The target is a DUF4365 domain-containing protein from Alphaproteobacteria.

Target sequence: MITKQHTQECLSRAFIHAVAGRAGVNFNLGSAFDYGFDGQFRPVKIRNGRRNDSGFPLDFQLKATTDWEHDGGFVVYDLEAKTYNDLVGREPAEIGAVLILLCLPKDEAEWLVFQEDRLELRRCCYWERLVGAPTDNLETKRIRIPRTNLLTVESLNAILDHERSRRLGL

Starting minibinder sequence: GRRRDFNFPFFGVGFSPEEQRVRALIQLYFNEVEALREGRGRGSREYRRERRILIRKLREFLKNPNLSEEFKEFIRSVLAYVSQ

Structure prediction before any mutation:
């Protein structure tokens, strides 16, 4: 049987499939040779009667954890220092990147709950567009994500709209 | 500091899908403006540019007839905060 960590990763990918699919947003997950991101959202638009990539993708790092805490209006998480540096280190002219963090309950029996009329993936994903200087930390960088940064159909569309606007200078 | 203590209203109940989307957009611009203020300072070209963009977007949203007056009060509070 696969590890608990690999199960958490599978659940985070399932969340991305669900939210992106419901939003009508395409995406690719990275391969073993992708450097500096785990996947890429690829918005779709209609051009000349055909669906095409919009030309304004957004990279994402996808993490899942049971080791998170609420601290006032924030979720606190210790992100791997290399991942943090990859996210903040992009040049303004490059494709942007966001962190997506699946926060699971400590009890693995609560992670995925089945009913005849619904499937529950417990709790939620948070998103954050990290900005700042790279860290010299050897292992992790503690980050604080606003608790209101829930990943939903609405916020995913806003994140992608913001990236397009950023690239166009609007 | 206190700059990161500006609390956005809770997400969901009472806000339409359009309002939820606009709230997420405002959060993105606000976080960029606040990060630039902390990292580059109020005098930097980067901060002044991003602040101007956010202020313009907030004013555009205030003209949107699909946003409720309750939601527009939130927008006005953000505008007041970032304008100082």
């Amino acid at each position: 049987m696969i590890t608990k960590q690999h199960t958490q990763e599978c659940l985070s990918r399932a969340f991305i499939h669900a939210v992106a699919g419901r939003a009508g947003v395409n995406f690719n997950l990275g391969s073993a040779f992708d450097y500096g991101f785990d996947g890429q959202f690829r918005p779709v638009k209609i051009r000349n009667g055909r669906r095409n990539d919009s030309g304004f993708p957004l990279d994402f790092q996808l993490k899942a954890t049971t080791d998170w805490e609420h601290d006032g209006g924030f979720v606190v998480y210790d992100l791997e220092a290399k991942t943090y540096n990859d996210l903040v280190g992009r040049e303004p002219a490059e494709i942007g990147a966001v962190l997506i963090l699946l926060c699971l309950p400590k009890d693995e029996a609560e992670w995925l709950v089945f009913q005849e009329d619904r499937l529950e993936l417990r709790r939620c994903c948070y998103w954050e567009r990290l900005v700042g200087a790279p860290t010299d930390n050897l292992e992790t960088k503690r980050i604080r994500i606003p608790r209101t940064n829930l990943l939903t159909v609405e916020s995913l569309n806003a994140i992608l709209d913001h990236e397009r606007s950023r690239r166009l200078g609007l | 500091g206190r700059r990161r203590d500006f609390n956005f209203p809770f997400f969901g109940v009472g806000f339409s899908p359009e309002e939820q989307r606009v709230r997420a957009l405002i959060q993105l611009y606000f976080n960029e403006v606040e990060a630039l203020r902390e990292g580059r300072g109020r005098g930097s070209r980067e901060y002044r540019r991003e602040r101007r963009i956010l202020i313009r977007k907030l004013r555009e949203f205030l003209k949107n007839p699909n946003l409720s007056e309750e939601f527009k009060e939130f927008i006005r509070s953000v505008l007041a905060y970032v304008s100082q």

All structures and effects on binding described here are computed estimates, and none has been tested by experiment.

## Round 1: Positions 11, 24 and 28

The binder substitutions F11->Y, A24->S and L28->V are together computed to be strongly favorable. In helix 1, V28 keeps leucine's contacts with target W127, I159 and H162 but trades R129 for A158, while position 24 moves from target S155 to E154. Loop residue 11 makes no lasting contact in either form.

The pose shifts: binder R21 loses its salt bridge to target D161, and binder R3 gains one to target E128. The shorter valine may let the helix settle differently, though no substitution can be credited alone. This variant becomes the working design.

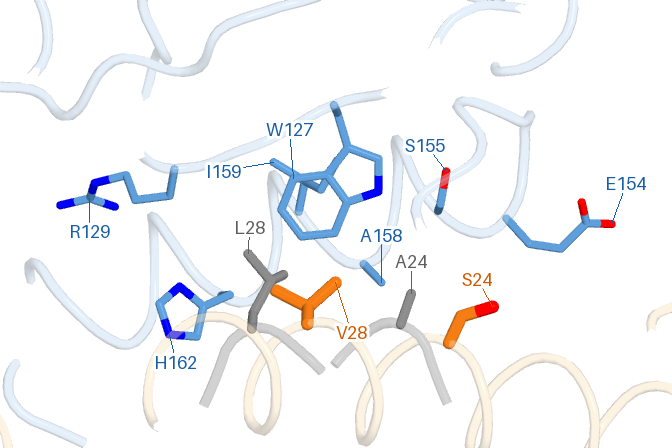
L28->V and A24->S near target W127, E154, A158, I159 and H162, with old side chains gray, new ones orange and target residues blue. Each close-up shows one of several predicted models, with close polar atoms joined by dashes; the discussion ignores those that don't recur across predictions.

## Round 2: Positions 5 and 7

Adding D5->E and N7->P in the binder's loop is computed to be favorable. D5 only grazes target G73 and F74, whereas the longer glutamate rests against G73 and hydrogen bonds to its backbone. Position 7 stays off the target, although proline may stiffen the loop. Both substitutions carry forward.

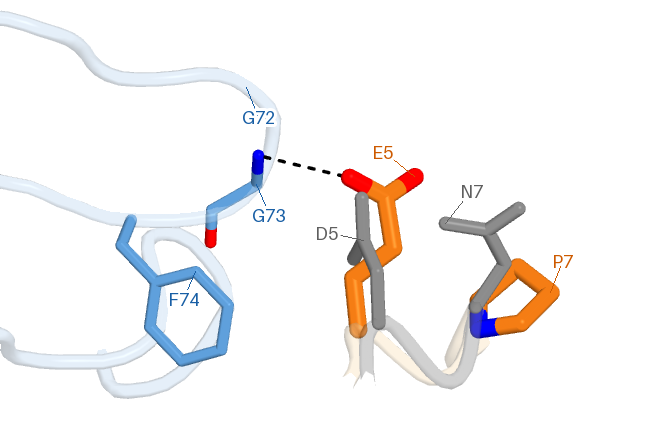
D5->E and N7->P, shown with target G72, G73 and F74.

## Round 3: Positions 24 and 29

The pair S24->Y and Y29->T is computed to be strongly unfavorable. In the working design, S24 lies against target E154 and Y29 against target H162. The variant cannot be placed reliably, so crowding at 24 and lost ring contact at 29 are only possible explanations. Neither is kept.

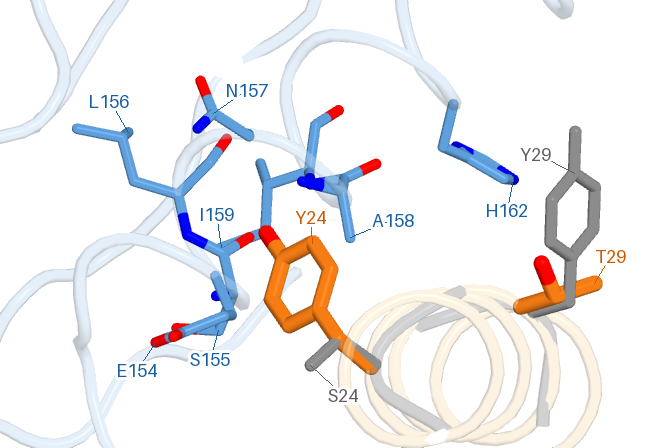
S24->Y and Y29->T, overlaid on the earlier pose near target E154, S155, A158 and H162.

## Round 4: Positions 2, 50 and 57

Together, R2->K, E50->Q and K57->L are computed to be unfavorable. In helix 2, Q50 preserves glutamate's hydrogen bond to target H162, and positions 2 and 57 remain out of contact. Binder L25 loses touch with target D161. Removing the charge at 50 may matter, but the contacts give no clear cause. The working design stands.

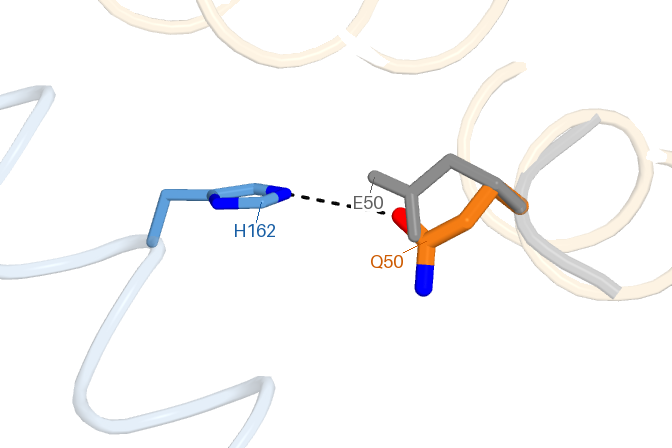
E50->Q beside target H162.

## Round 5: Positions 8, 25 and 50

A variant with F8->Y, L25->A and E50->L is computed to be strongly unfavorable. Either ring at loop position 8 meets target T148. Alanine, however, scarcely reaches target A158, where L25 covers both A158 and D161, and L50 cannot hydrogen bond to target H162. Binder E32 takes up a bond to H162 but loses its salt bridge to target R129. Thinner contact with the target helix probably contributes, and the variant is dropped.

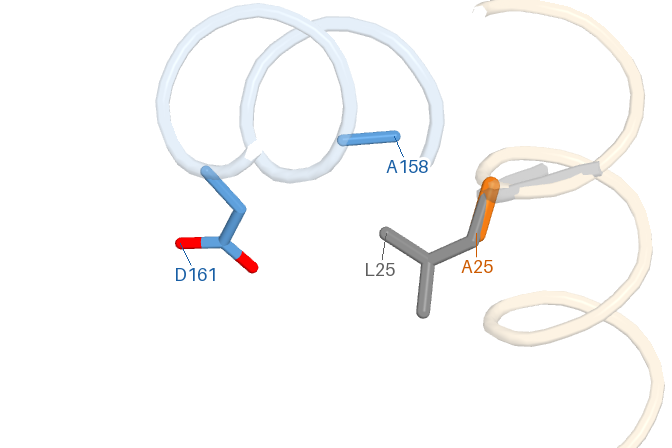
L25->A opposite target A158 and D161.

## Round 6: Positions 3, 40 and 53

The combination R3->Y, R40->V and I53->F is computed to be strongly unfavorable. Binder R3 ordinarily lies against target F74 and P146 and pairs with E128. Binder R40 reaches target V131 and the G132 backbone, while I53 brushes target L170. No dependable pose emerges for the variant, which is set aside. Losing the arginines' reach and charge is a plausible cause.

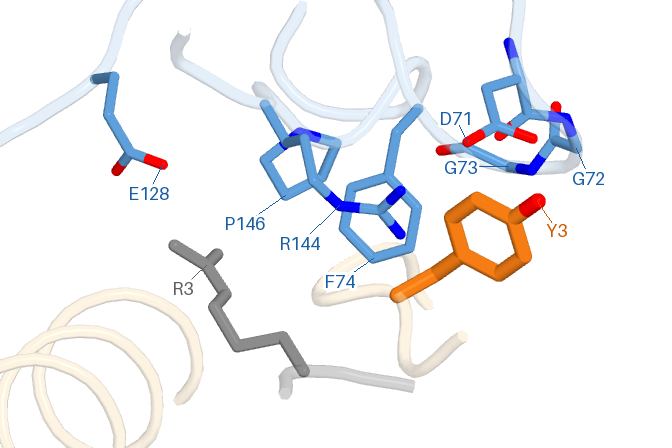
R3->Y, overlaid on the earlier pose near target F74, E128 and P146.

## Round 7: Positions 2 and 10

The loop substitutions R2->K and F10->E are computed to be favorable. Neither position holds a contact with the target before or after, but binder Y11 gains a hydrogen bond to target E154. The effect may therefore be indirect, through the conformation of the loop. Both join the working design.

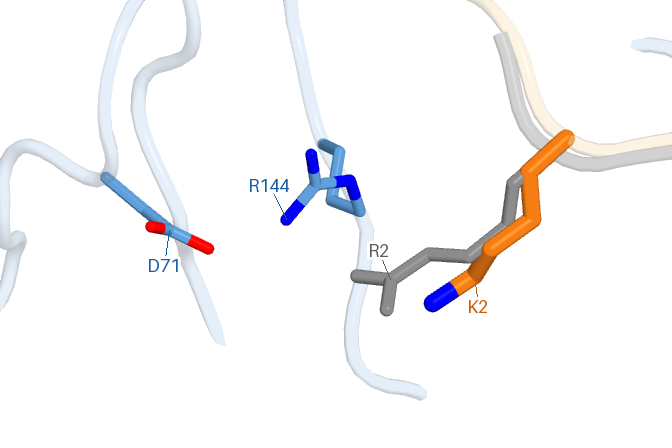
R2->K, shown with target D71 and R144.

## Round 8: Positions 25 and 35

Combining L25->V with A35->Y is computed to be strongly unfavorable. In helix 1, L25 spans target A158 and D161, and A35 sits against target V131. Valine may be too short for the first site, or tyrosine too bulky for the second, but the variant's placement is too uncertain to tell. Both are discarded.

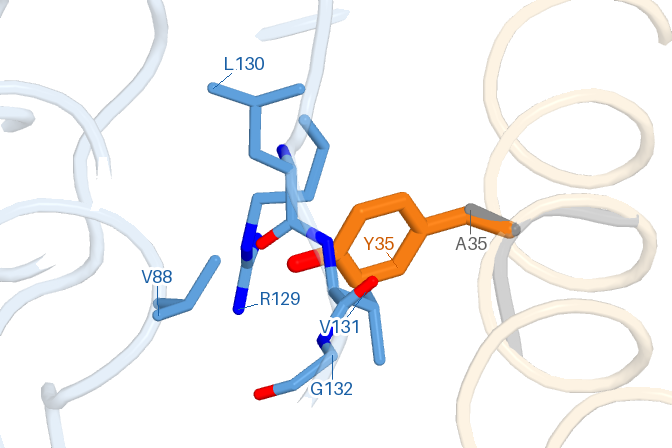
A35->Y, overlaid on the earlier pose near target R129, V131 and G132.

## Round 9: Positions 32 and 50

E32->W with E50->V is computed to be strongly unfavorable. Tryptophan retains the contact of E32 with target H162 and spreads onto R129 and V131, while V50 loses the hydrogen bond to H162. The added surface does not appear to compensate for removing the acidic groups around this histidine, and the glutamates stay.

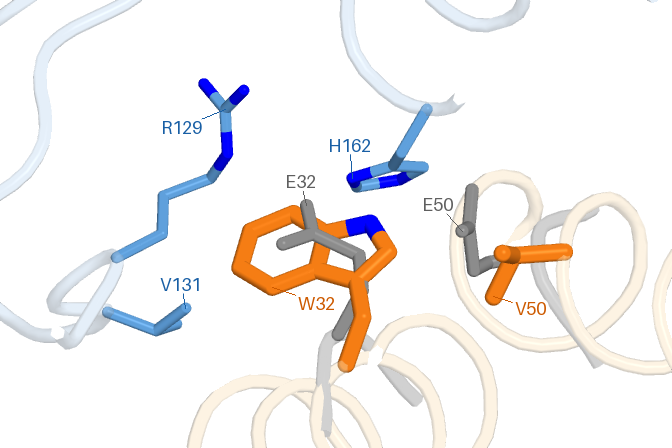
E32->W and E50->V around target R129, V131 and H162.

## Round 10: Positions 31 and 32

The neighboring substitutions N31->Y and E32->D are computed to be strongly unfavorable. Binder N31 lies against target W127 and hydrogen bonds to E128 and N149; tyrosine exchanges all of this for contact with P146. D32 gains a salt bridge to target R129 and a hydrogen bond to H162, so the lost asparagine network seems the likelier cause. Neither is adopted.

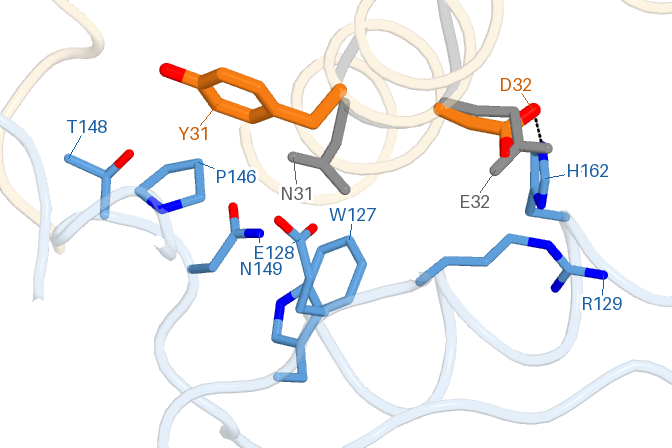
N31->Y and E32->D among target W127, E128, R129, P146, N149 and H162.

## Round 11: Positions 31 and 40

Introducing N31->K and R40->V is computed to be strongly unfavorable. K31 still touches target W127 and N149, but a salt bridge to E128 replaces the hydrogen bonds. Binder R3 loses its own bridge to E128 and its contacts with F74 and P146, suggesting that the two basic residues compete. V40 also falls short of target V131. The working design is unchanged.

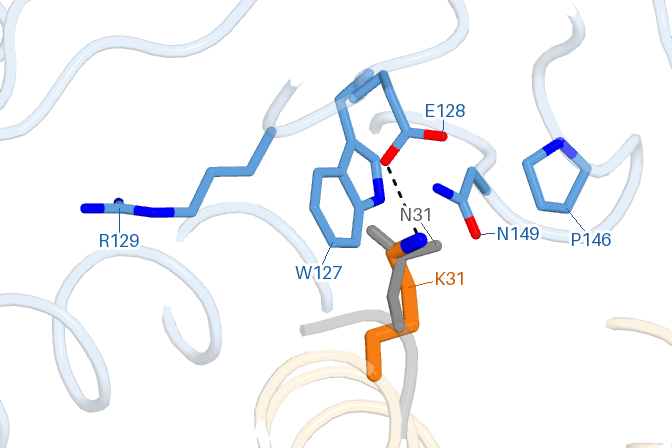
N31->K near target W127, E128 and N149.

## Round 12: Positions 32 and 35

The pair E32->P and A35->I is computed to be unfavorable. Position 32 still meets target H162, and position 35 still meets V131, so these contacts do not explain the result. Proline lacks a backbone NH and may disturb helix 1. The pair is not retained.

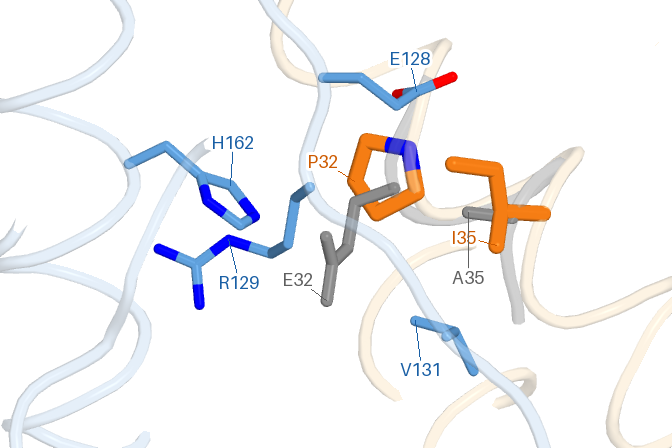
A35->I and E32->P beside target V131 and H162.

## Round 13: Positions 5 and 35

Together, E5->D and A35->E are computed to be unfavorable. The shorter D5 touches target G73 but loses the backbone hydrogen bond. E35 keeps alanine's contact with target V131 while bringing a negative charge close to target E128, where repulsion is likely. Either could contribute, and both are left behind.

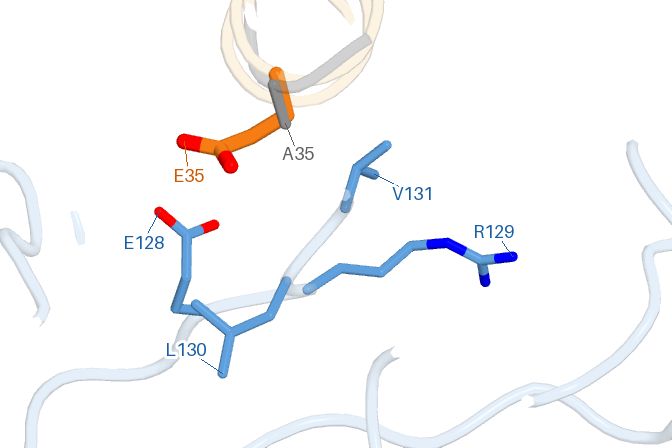
A35->E near target E128 and V131.

## Round 14: Positions 4, 24 and 32

The set R4->W, S24->H and E32->Q is computed to be strongly unfavorable. Loop residue 4 loses its faint contact with target F74, and adjacent binder E5 lets go of target G73. H24 still meets target E154, and Q32 adds target R129 to its H162 contact. A displaced loop, bulk at 24 or lost charge at 32 could each be responsible. The working design stands.

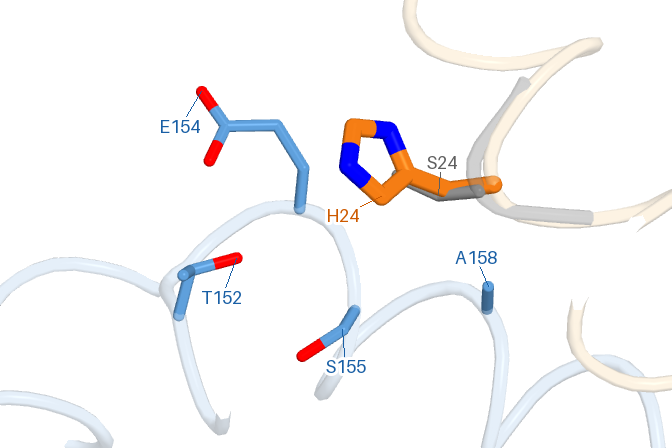
S24->H near target E154, S155 and A158.

## Round 15: Positions 4 and 31

R4->W paired with N31->V is computed to be unfavorable. Valine keeps the contact with target W127 but cannot hydrogen bond to E128 or N149. W4 now reaches target P146, which binder R3 leaves, and E5 again detaches from target G73. That loss accompanies both W4 variants, suggesting that tryptophan rearranges the loop. Neither substitution is kept.

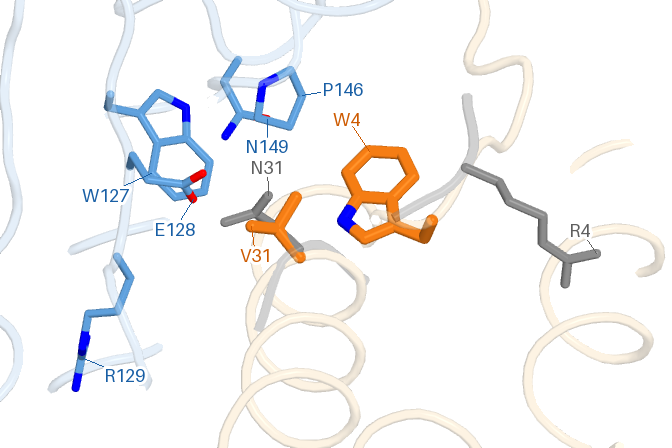
N31->V and R4->W near target W127, E128, P146 and N149.

## Round 16: Positions 5, 8 and 56

The combination E5->D, F8->E and R56->K is computed to be unfavorable. E8 makes fuller contact with target T148 than F8 does, but D5 loses target G73, and K56 in helix 2 lacks arginine's hydrogen bond to the target L170 backbone. Binder Y11 also releases target T152 and E154. The lost hydrogen bonds probably outweigh the gain, and the variant is dropped.

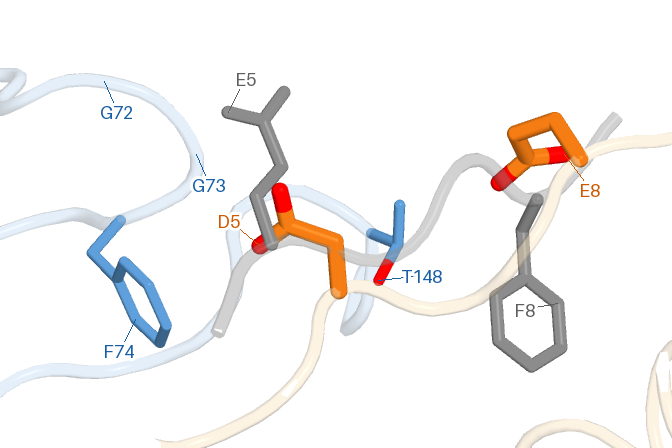
E5->D and F8->E, shown with target G73, F74 and T148.

## The resulting design

The best design is the one from round 7, carrying R2->K, D5->E, N7->P, F10->E, F11->Y, A24->S and L28->V. It is computed to be strongly favorable relative to the start, with a confidently modeled interface.

Final sequence: GKRREFPFPEYGVGFSPEEQRVRSLIQVYFNEVEALREGRGRGSREYRRERRILIRKLREFLKNPNLSEEFKEFIRSVLAYVSQ

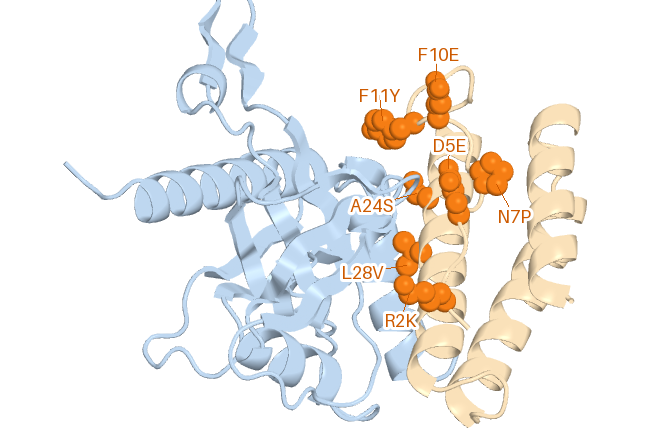
The final complex, with the target pale blue, the binder pale orange and side chains that differ from the start as orange spheres.

## What the target asks of a binder

Because substitutions come in groups, the preferences at individual positions are inferences. The predictions favor a binder helix with compact, nonpolar V28 against target W127, A158, I159 and H162, and the longer L25 over target A158 and D161. Small residues suit position 24, by target E154, and position 35, by target V131, which binder L36 and R40 also cover.

Polar side chains surround this core. Binder Q27 hydrogen bonds to target T148 and N149, and the amide of N31 to target E128 and N149. Binder Y29, E32 and E50 gather around target H162, while R56 reaches the target L170 backbone. In the binder's loop, the predictions favor basic R3 for target E128, glutamate at 5 for the target G73 backbone, and Y11 for target E154.

Variants fare worse in the models when they place bulk at 4, 24 or 35, shorten 5 or 25, or replace N31, E32, R40 or E50. An acid at 35 or an added base at 31, both near target E128, also looks best avoided. Extra contact elsewhere is not predicted to make up for disturbing this arrangement.